Designing a minibinder against a bacterial DUF1311 domain-containing protein

Target sequence: MISRVIFGLAAGLLVFSNVNARAADDVGVPECDRFITSYETCVTTRAPAAQRPVLTQQIAQMRSQWKALAANPQTRAQLQQACTMQAEQMKQAMAPMGCTF

Starting binder: SPEALFEDFALAYLKAKGPDAVESFFRRLLERAFRRRARRVYRRFRRWARENGLERRYFPASSPVYRALA

This is the structural model for those sequences.
Amino acid sequence: MISRVIFGLAAGLLVFSNVNARAADDVGVPECDRFITSYETCVTTRAPAAQRPVLTQQIAQMRSQWKALAANPQTRAQLQQACTMQAEQMKQAMAPMGCTF
Amino acid sequence: SPEALFEDFALAYLKAKGPDAVESFFRRLLERAFRRRARRVYRRFRRWARENGLERRYFPASSPVYRALA
Repeated sequence: MISRVIFGLAAGLLVFSNVNARAADDVGVPECDRFITSYETCVTTRAPAAQRPVLTQQIAQMRSQWKALAANPQTRAQLQQACTMQAEQMKQAMAPMGCTF
Repeated sequence: SPEALFEDFALAYLKAKGPDAVESFFRRLLERAFRRRARRVYRRFRRWARENGLERRYFPASSPVYRALA
């Protein structure tokens, strides 16, 4: 009983692999996830340490809003286009502060 | 919004850099044609400075840069 069934919880781990939250709370739109990663890298490398928690909170709020848009097929395509445009504009605007996107 | 993220980052940057960096920061944004973004940061940062009694420290003199953003 113990040796064959209880350790079969590996199957349960496989189930968790299908829908696992370790997917890092991604938006699920690659252009948007790249933007967020680039901004977060900028925060950790260029922002003053005292302000990093506030900046991290702001990006988390935006990630939540973008996740909702990405889950709706009617808004997902618009979001993908917006993230593409925003990455280029942000790259140029942040460069004077030493950030790269 | 990405615009708000930029503004929040820029305010943190200016507070850390101090008064001597302020005019050159806005000048560089204007040179890169980011007038709208520069104006929004300028209005927010100047308001913050005024509300905290720091306006003369951060904005000790007039500047063509600030007139362009006002």

Every structure and binding effect described here is a computed estimate, not a measurement.

1. The first candidate is A10M, in the binder's first helix, where the small alanine rests against target M97. It is predicted to bind much more weakly and has no reliable pose. There may be too little room here for a long side chain. The starting design remains the current lead.

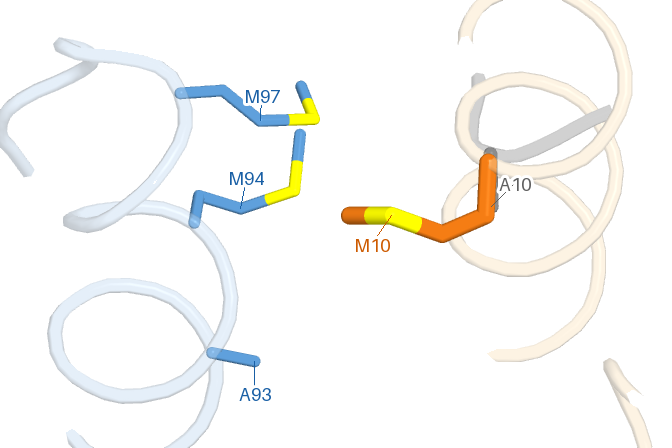
A10M near target A93, M94 and M97, with the old side chain gray, the new one orange and target residues blue. Each close-up shows one of several predicted models, with close polar atoms joined by dashes; the text goes by what most predictions agree on, which may be fewer bonds.

2. F9Y/A12D alters the same helix. Binder F9 nestles among target Y39, C42, V43, R46, A47, M94, M97 and C99, while A12 touches target P48 and Q51. Much weaker binding is predicted, with no dependable placement on the target. Burying either a hydroxyl or a charge could be costly, but the pair cannot show which matters.

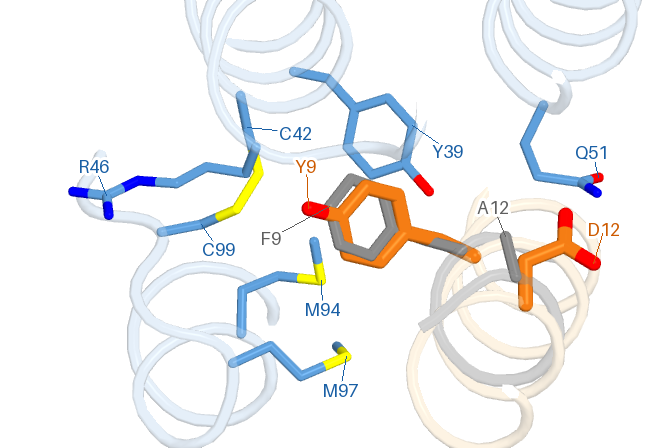
F9Y/A12D with target Y39, C42, R46, Q51 and M97.

3. F25L replaces a ring in the second helix that lies against target M97. This candidate is predicted to bind more weakly. Leucine still reaches M97, but binder P2 loses touch with target F35. Perhaps the broader phenylalanine supports the binder's seating better.

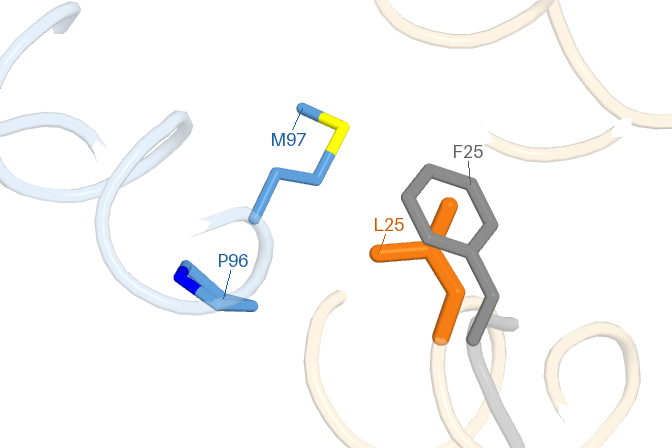
F25L beside target P96 and M97.

4. L5R changes a first-helix leucine that contacts target Y39, Q58, I59 and M62 and hydrogen bonds to Y39 through its backbone. Binding is predicted to be far weaker, and the pose becomes uncertain. A long, positively charged side chain probably suits this largely nonpolar patch poorly.

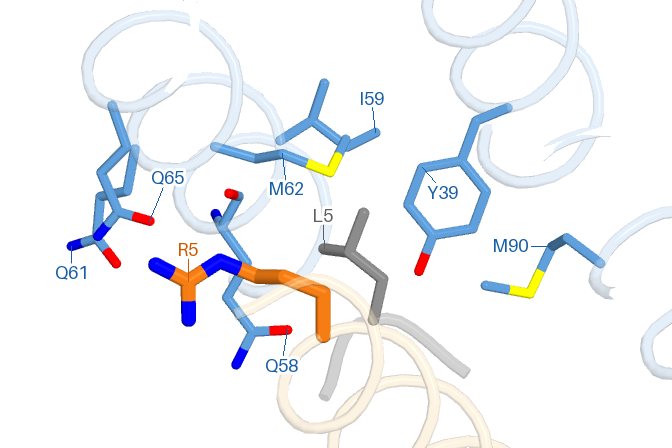
L5R among target Y39, Q58, I59 and M62.

5. Y13F removes the hydroxyl from a first-helix tyrosine that leans on target M97. The candidate is predicted to bind much more weakly, and no convincing complex emerges. The contacts do not explain this, since the tyrosine shows no hydrogen bond to the target.

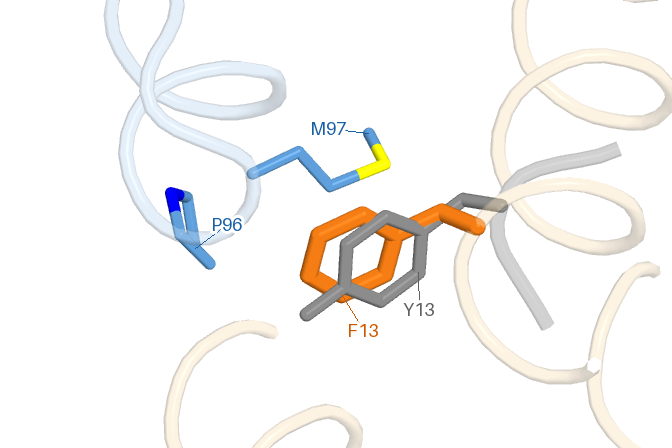
Y13F next to target P96 and M97.

6. L5H/Y13W revisits the leucine by target Y39, Q58, I59 and M62 and the tyrosine on target M97. The pair is predicted to bind more tightly and becomes the current lead. H5 keeps its Y39 and Q58 contacts, gives up I59 and M62, and hydrogen bonds to the backbone of Q58. W13 spans target M97 and R46. Elsewhere, the backbone of binder F6 gains a hydrogen bond to Y39, though binder A10 and A16 loosen their contacts. The new polar bonds or the larger ring could be responsible, and neither change can take the credit alone.

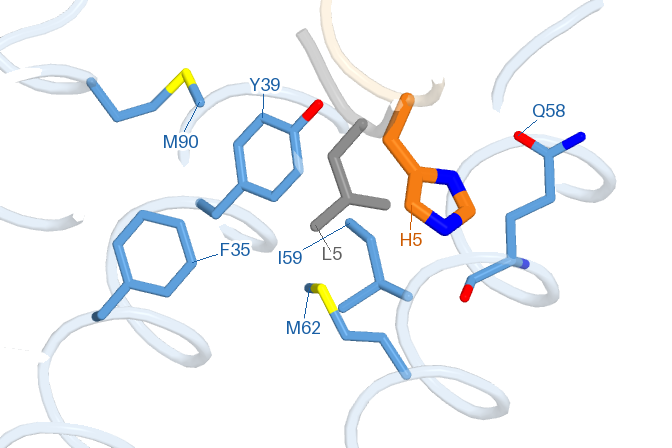
The L5H change with target Y39, Q58, I59 and M62.

7. F34P sits in the loop after the binder's second helix, where phenylalanine touches target Q89, Q92 and A93. Predicted binding is about the same, so the current lead stays. Proline makes no lasting target contact, while binder R32 trades its hydrogen bond to the Q92 backbone for contacts with target A95 and P96. The ring appears dispensable.

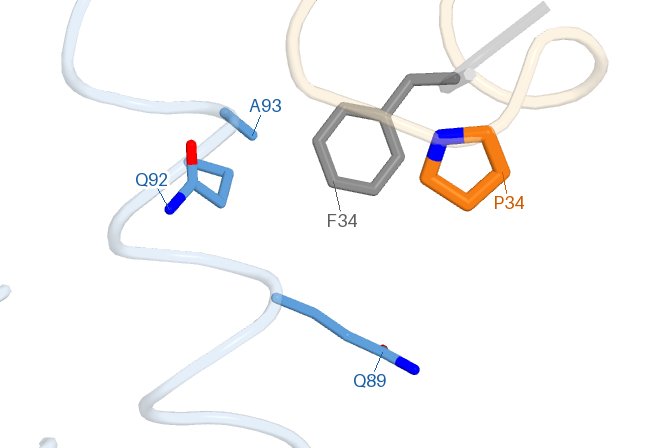
F34P near target Q89, Q92 and A93.

8. A12P replaces the first-helix alanine that now touches target Q51. The prediction is for much weaker binding, without a trustworthy pose. Proline lacks the amide hydrogen needed for helical hydrogen bonding, so it likely distorts the helix carrying F9 and W13.

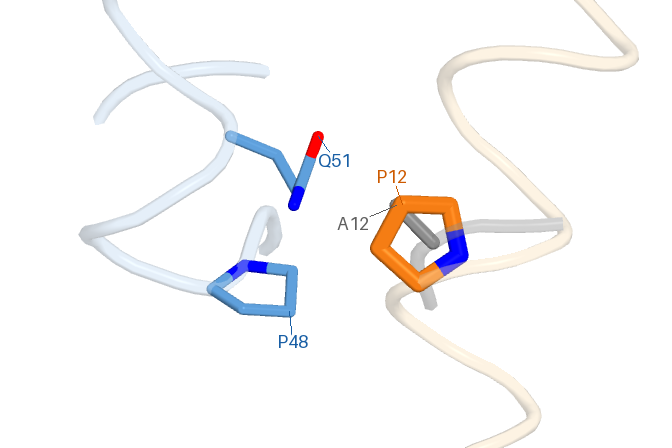
A12P beside target P48 and Q51.

9. F25V/R28W changes the second helix, where F25 covers target P96 and M97 and R28 touches P96. This candidate is predicted to bind far more weakly. W28 meets target A95 and P96 and hydrogen bonds to the Q92 backbone, but V25 only grazes its neighbors, and binder F6 and R32 lose hydrogen bonds. Shrinking position 25 is a plausible cause, given F25L, although W28 may contribute.

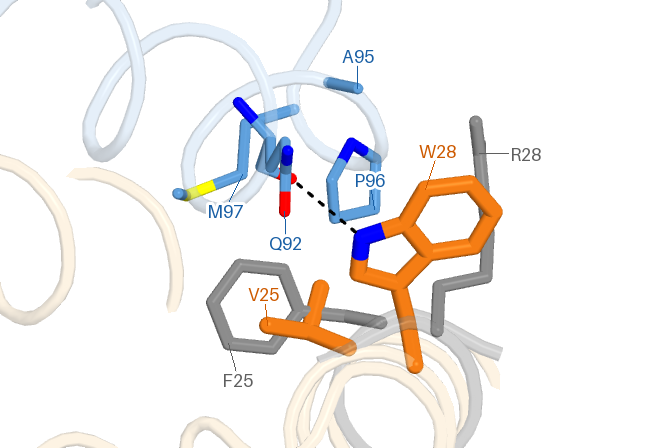
F25V/R28W with target Q92, A95, P96 and M97.

10. F9Y now comes alone, adding a hydroxyl to the ring enclosed by target Y39, C42, V43, R46, A47, L55, M94 and M97. It is predicted to bind much more weakly, and its placement is unreliable. The pocket seems to lack either room or a partner for the hydroxyl, which could also account for the F9Y/A12D result.

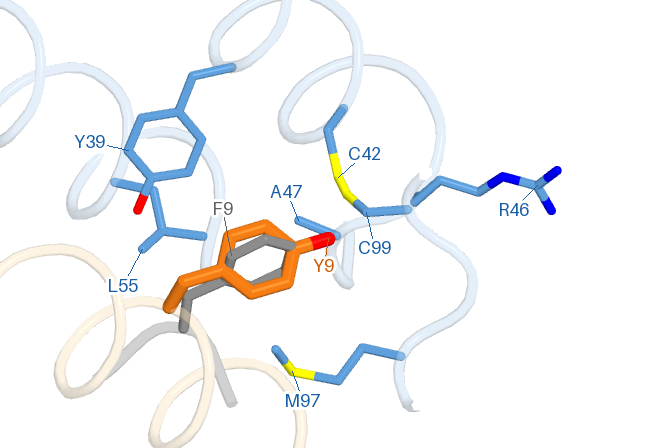
F9Y among target Y39, C42, R46, L55 and M97.

11. H5F replaces the histidine that touches target Y39 and Q58 and hydrogen bonds to the Q58 backbone. Predicted binding hardly changes, and the current lead keeps H5. Phenylalanine contacts target Y39, V43, L55, I59 and M62, while the hydrogen bonds at binder positions 5 and 6 disappear. Wider nonpolar packing apparently makes up for them.

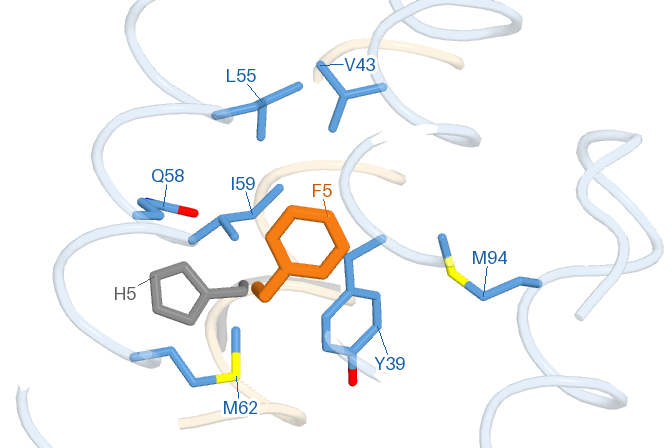
H5F with target Y39, V43, L55, Q58, I59 and M62.

12. F6Y adds a hydroxyl to a first-helix ring lying on target M90, A93, M94 and M97, at a position whose backbone bonds to target Y39. The candidate is predicted to bind more tightly and takes over as the current lead. Y6 keeps all these contacts except M94 and adds a hydrogen bond to the A93 backbone, while binder A16 regains target P48. Unlike at position 9, the hydroxyl finds a partner, which probably explains the gain.

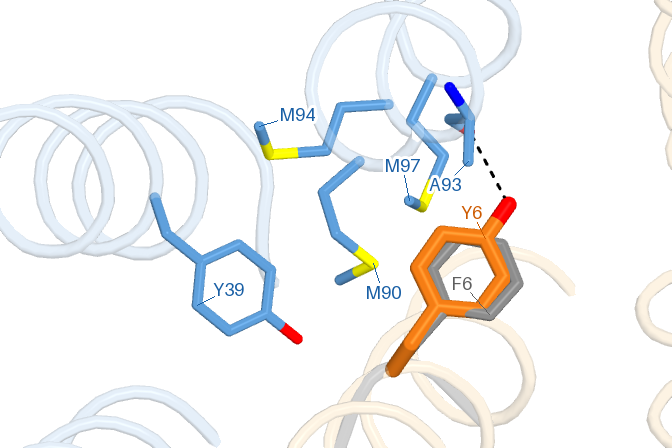
F6Y against target Y39, M90, A93, M94 and M97.

13. F25Y makes the same substitution at the ring over target P96 and M97. Weaker binding is predicted. Tyrosine keeps both contacts but forms no hydrogen bond to the target, and binder L29 slips off P96. The hydroxyl may disturb local packing while offering nothing in return.

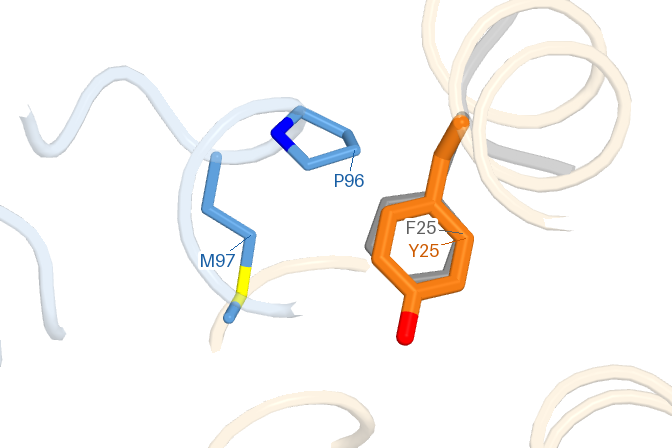
F25Y beside target P96 and M97.

14. F34L returns to the loop phenylalanine next to target Q89, Q92 and A93. This candidate is predicted to bind more tightly, making it the current lead. Leucine retains Q92 and A93, and binder R32 gains a hydrogen bond to Q92 and a contact with target A95. Leucine may let R32 settle better while preserving the packing that proline gives up.

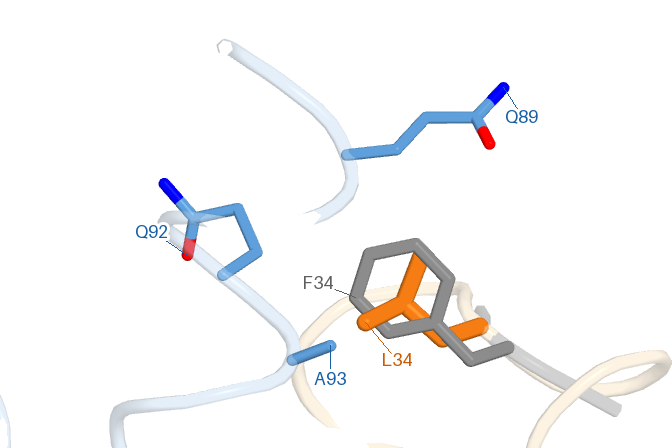
F34L near target Q89, Q92 and A93.

15. F9L/W13I swaps first-helix rings for branched side chains. F9 fills the pocket around target Y39, V43 and L55, and W13 lies across target R46 and M97. The pair is predicted to bind much more weakly, with no credible pose. The smaller residues probably leave gaps, though their separate effects are unknown.

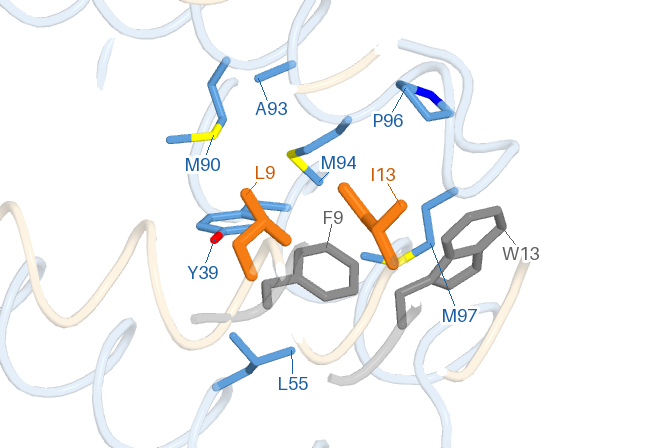
F9L/W13I with target Y39, L55, M94 and M97.

16. Y6R/A10L changes the tyrosine that lies on target M90, A93 and M97 and bonds to the A93 backbone, along with an alanine that just brushes M97. Predicted binding is far weaker, and the pose is unresolved. Arginine brings charge to a methionine-rich surface, and leucine may crowd position 10 as methionine seemed to. Either could be the cause.

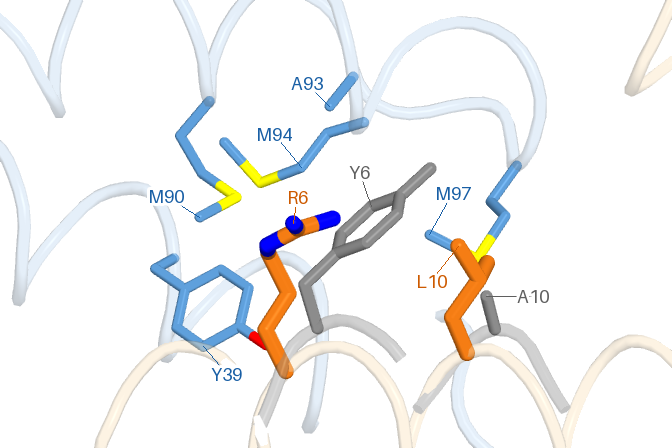
Y6R/A10L laid onto the earlier design's pose, with target Y39, M90, A93, M94 and M97.

The best design overall carries L5H/F6Y/Y13W/F34L. It has a confidently modelled interface and is predicted to bind much more tightly than the starting binder.

Final sequence: SPEAHYEDFALAWLKAKGPDAVESFFRRLLERALRRRARRVYRRFRRWARENGLERRYFPASSPVYRALA

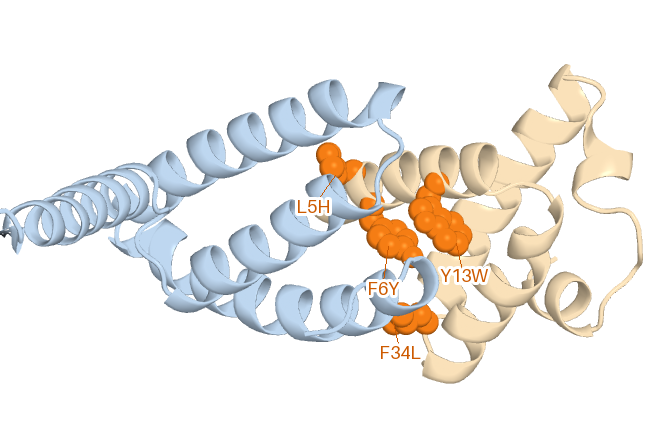
The final complex, with the target pale blue, the binder pale orange and the side chains that differ from the start as orange spheres.

For this target, the predictions favor a first helix that lays aromatic side chains against a largely nonpolar surface. Binder position 9 prefers phenylalanine in the pocket by target Y39, V43 and L55. Position 6 prefers tyrosine, which covers target M90 and M97 and bonds to the A93 backbone. Position 5 accepts histidine or phenylalanine beside target Y39, and tryptophan at 13, introduced together with H5, bridges target R46 and M97. Beyond that helix, the predictions favor phenylalanine at 25 over target P96 and M97, and leucine at 34, with binder R32 bonding to target Q92.

They argue against bulk at binder position 10, proline at 12, arginine at 5, phenylalanine at 13 and smaller side chains at 25. A hydroxyl added to a ring is favored at 6, where it has a partner, and is best avoided at 9 and 25.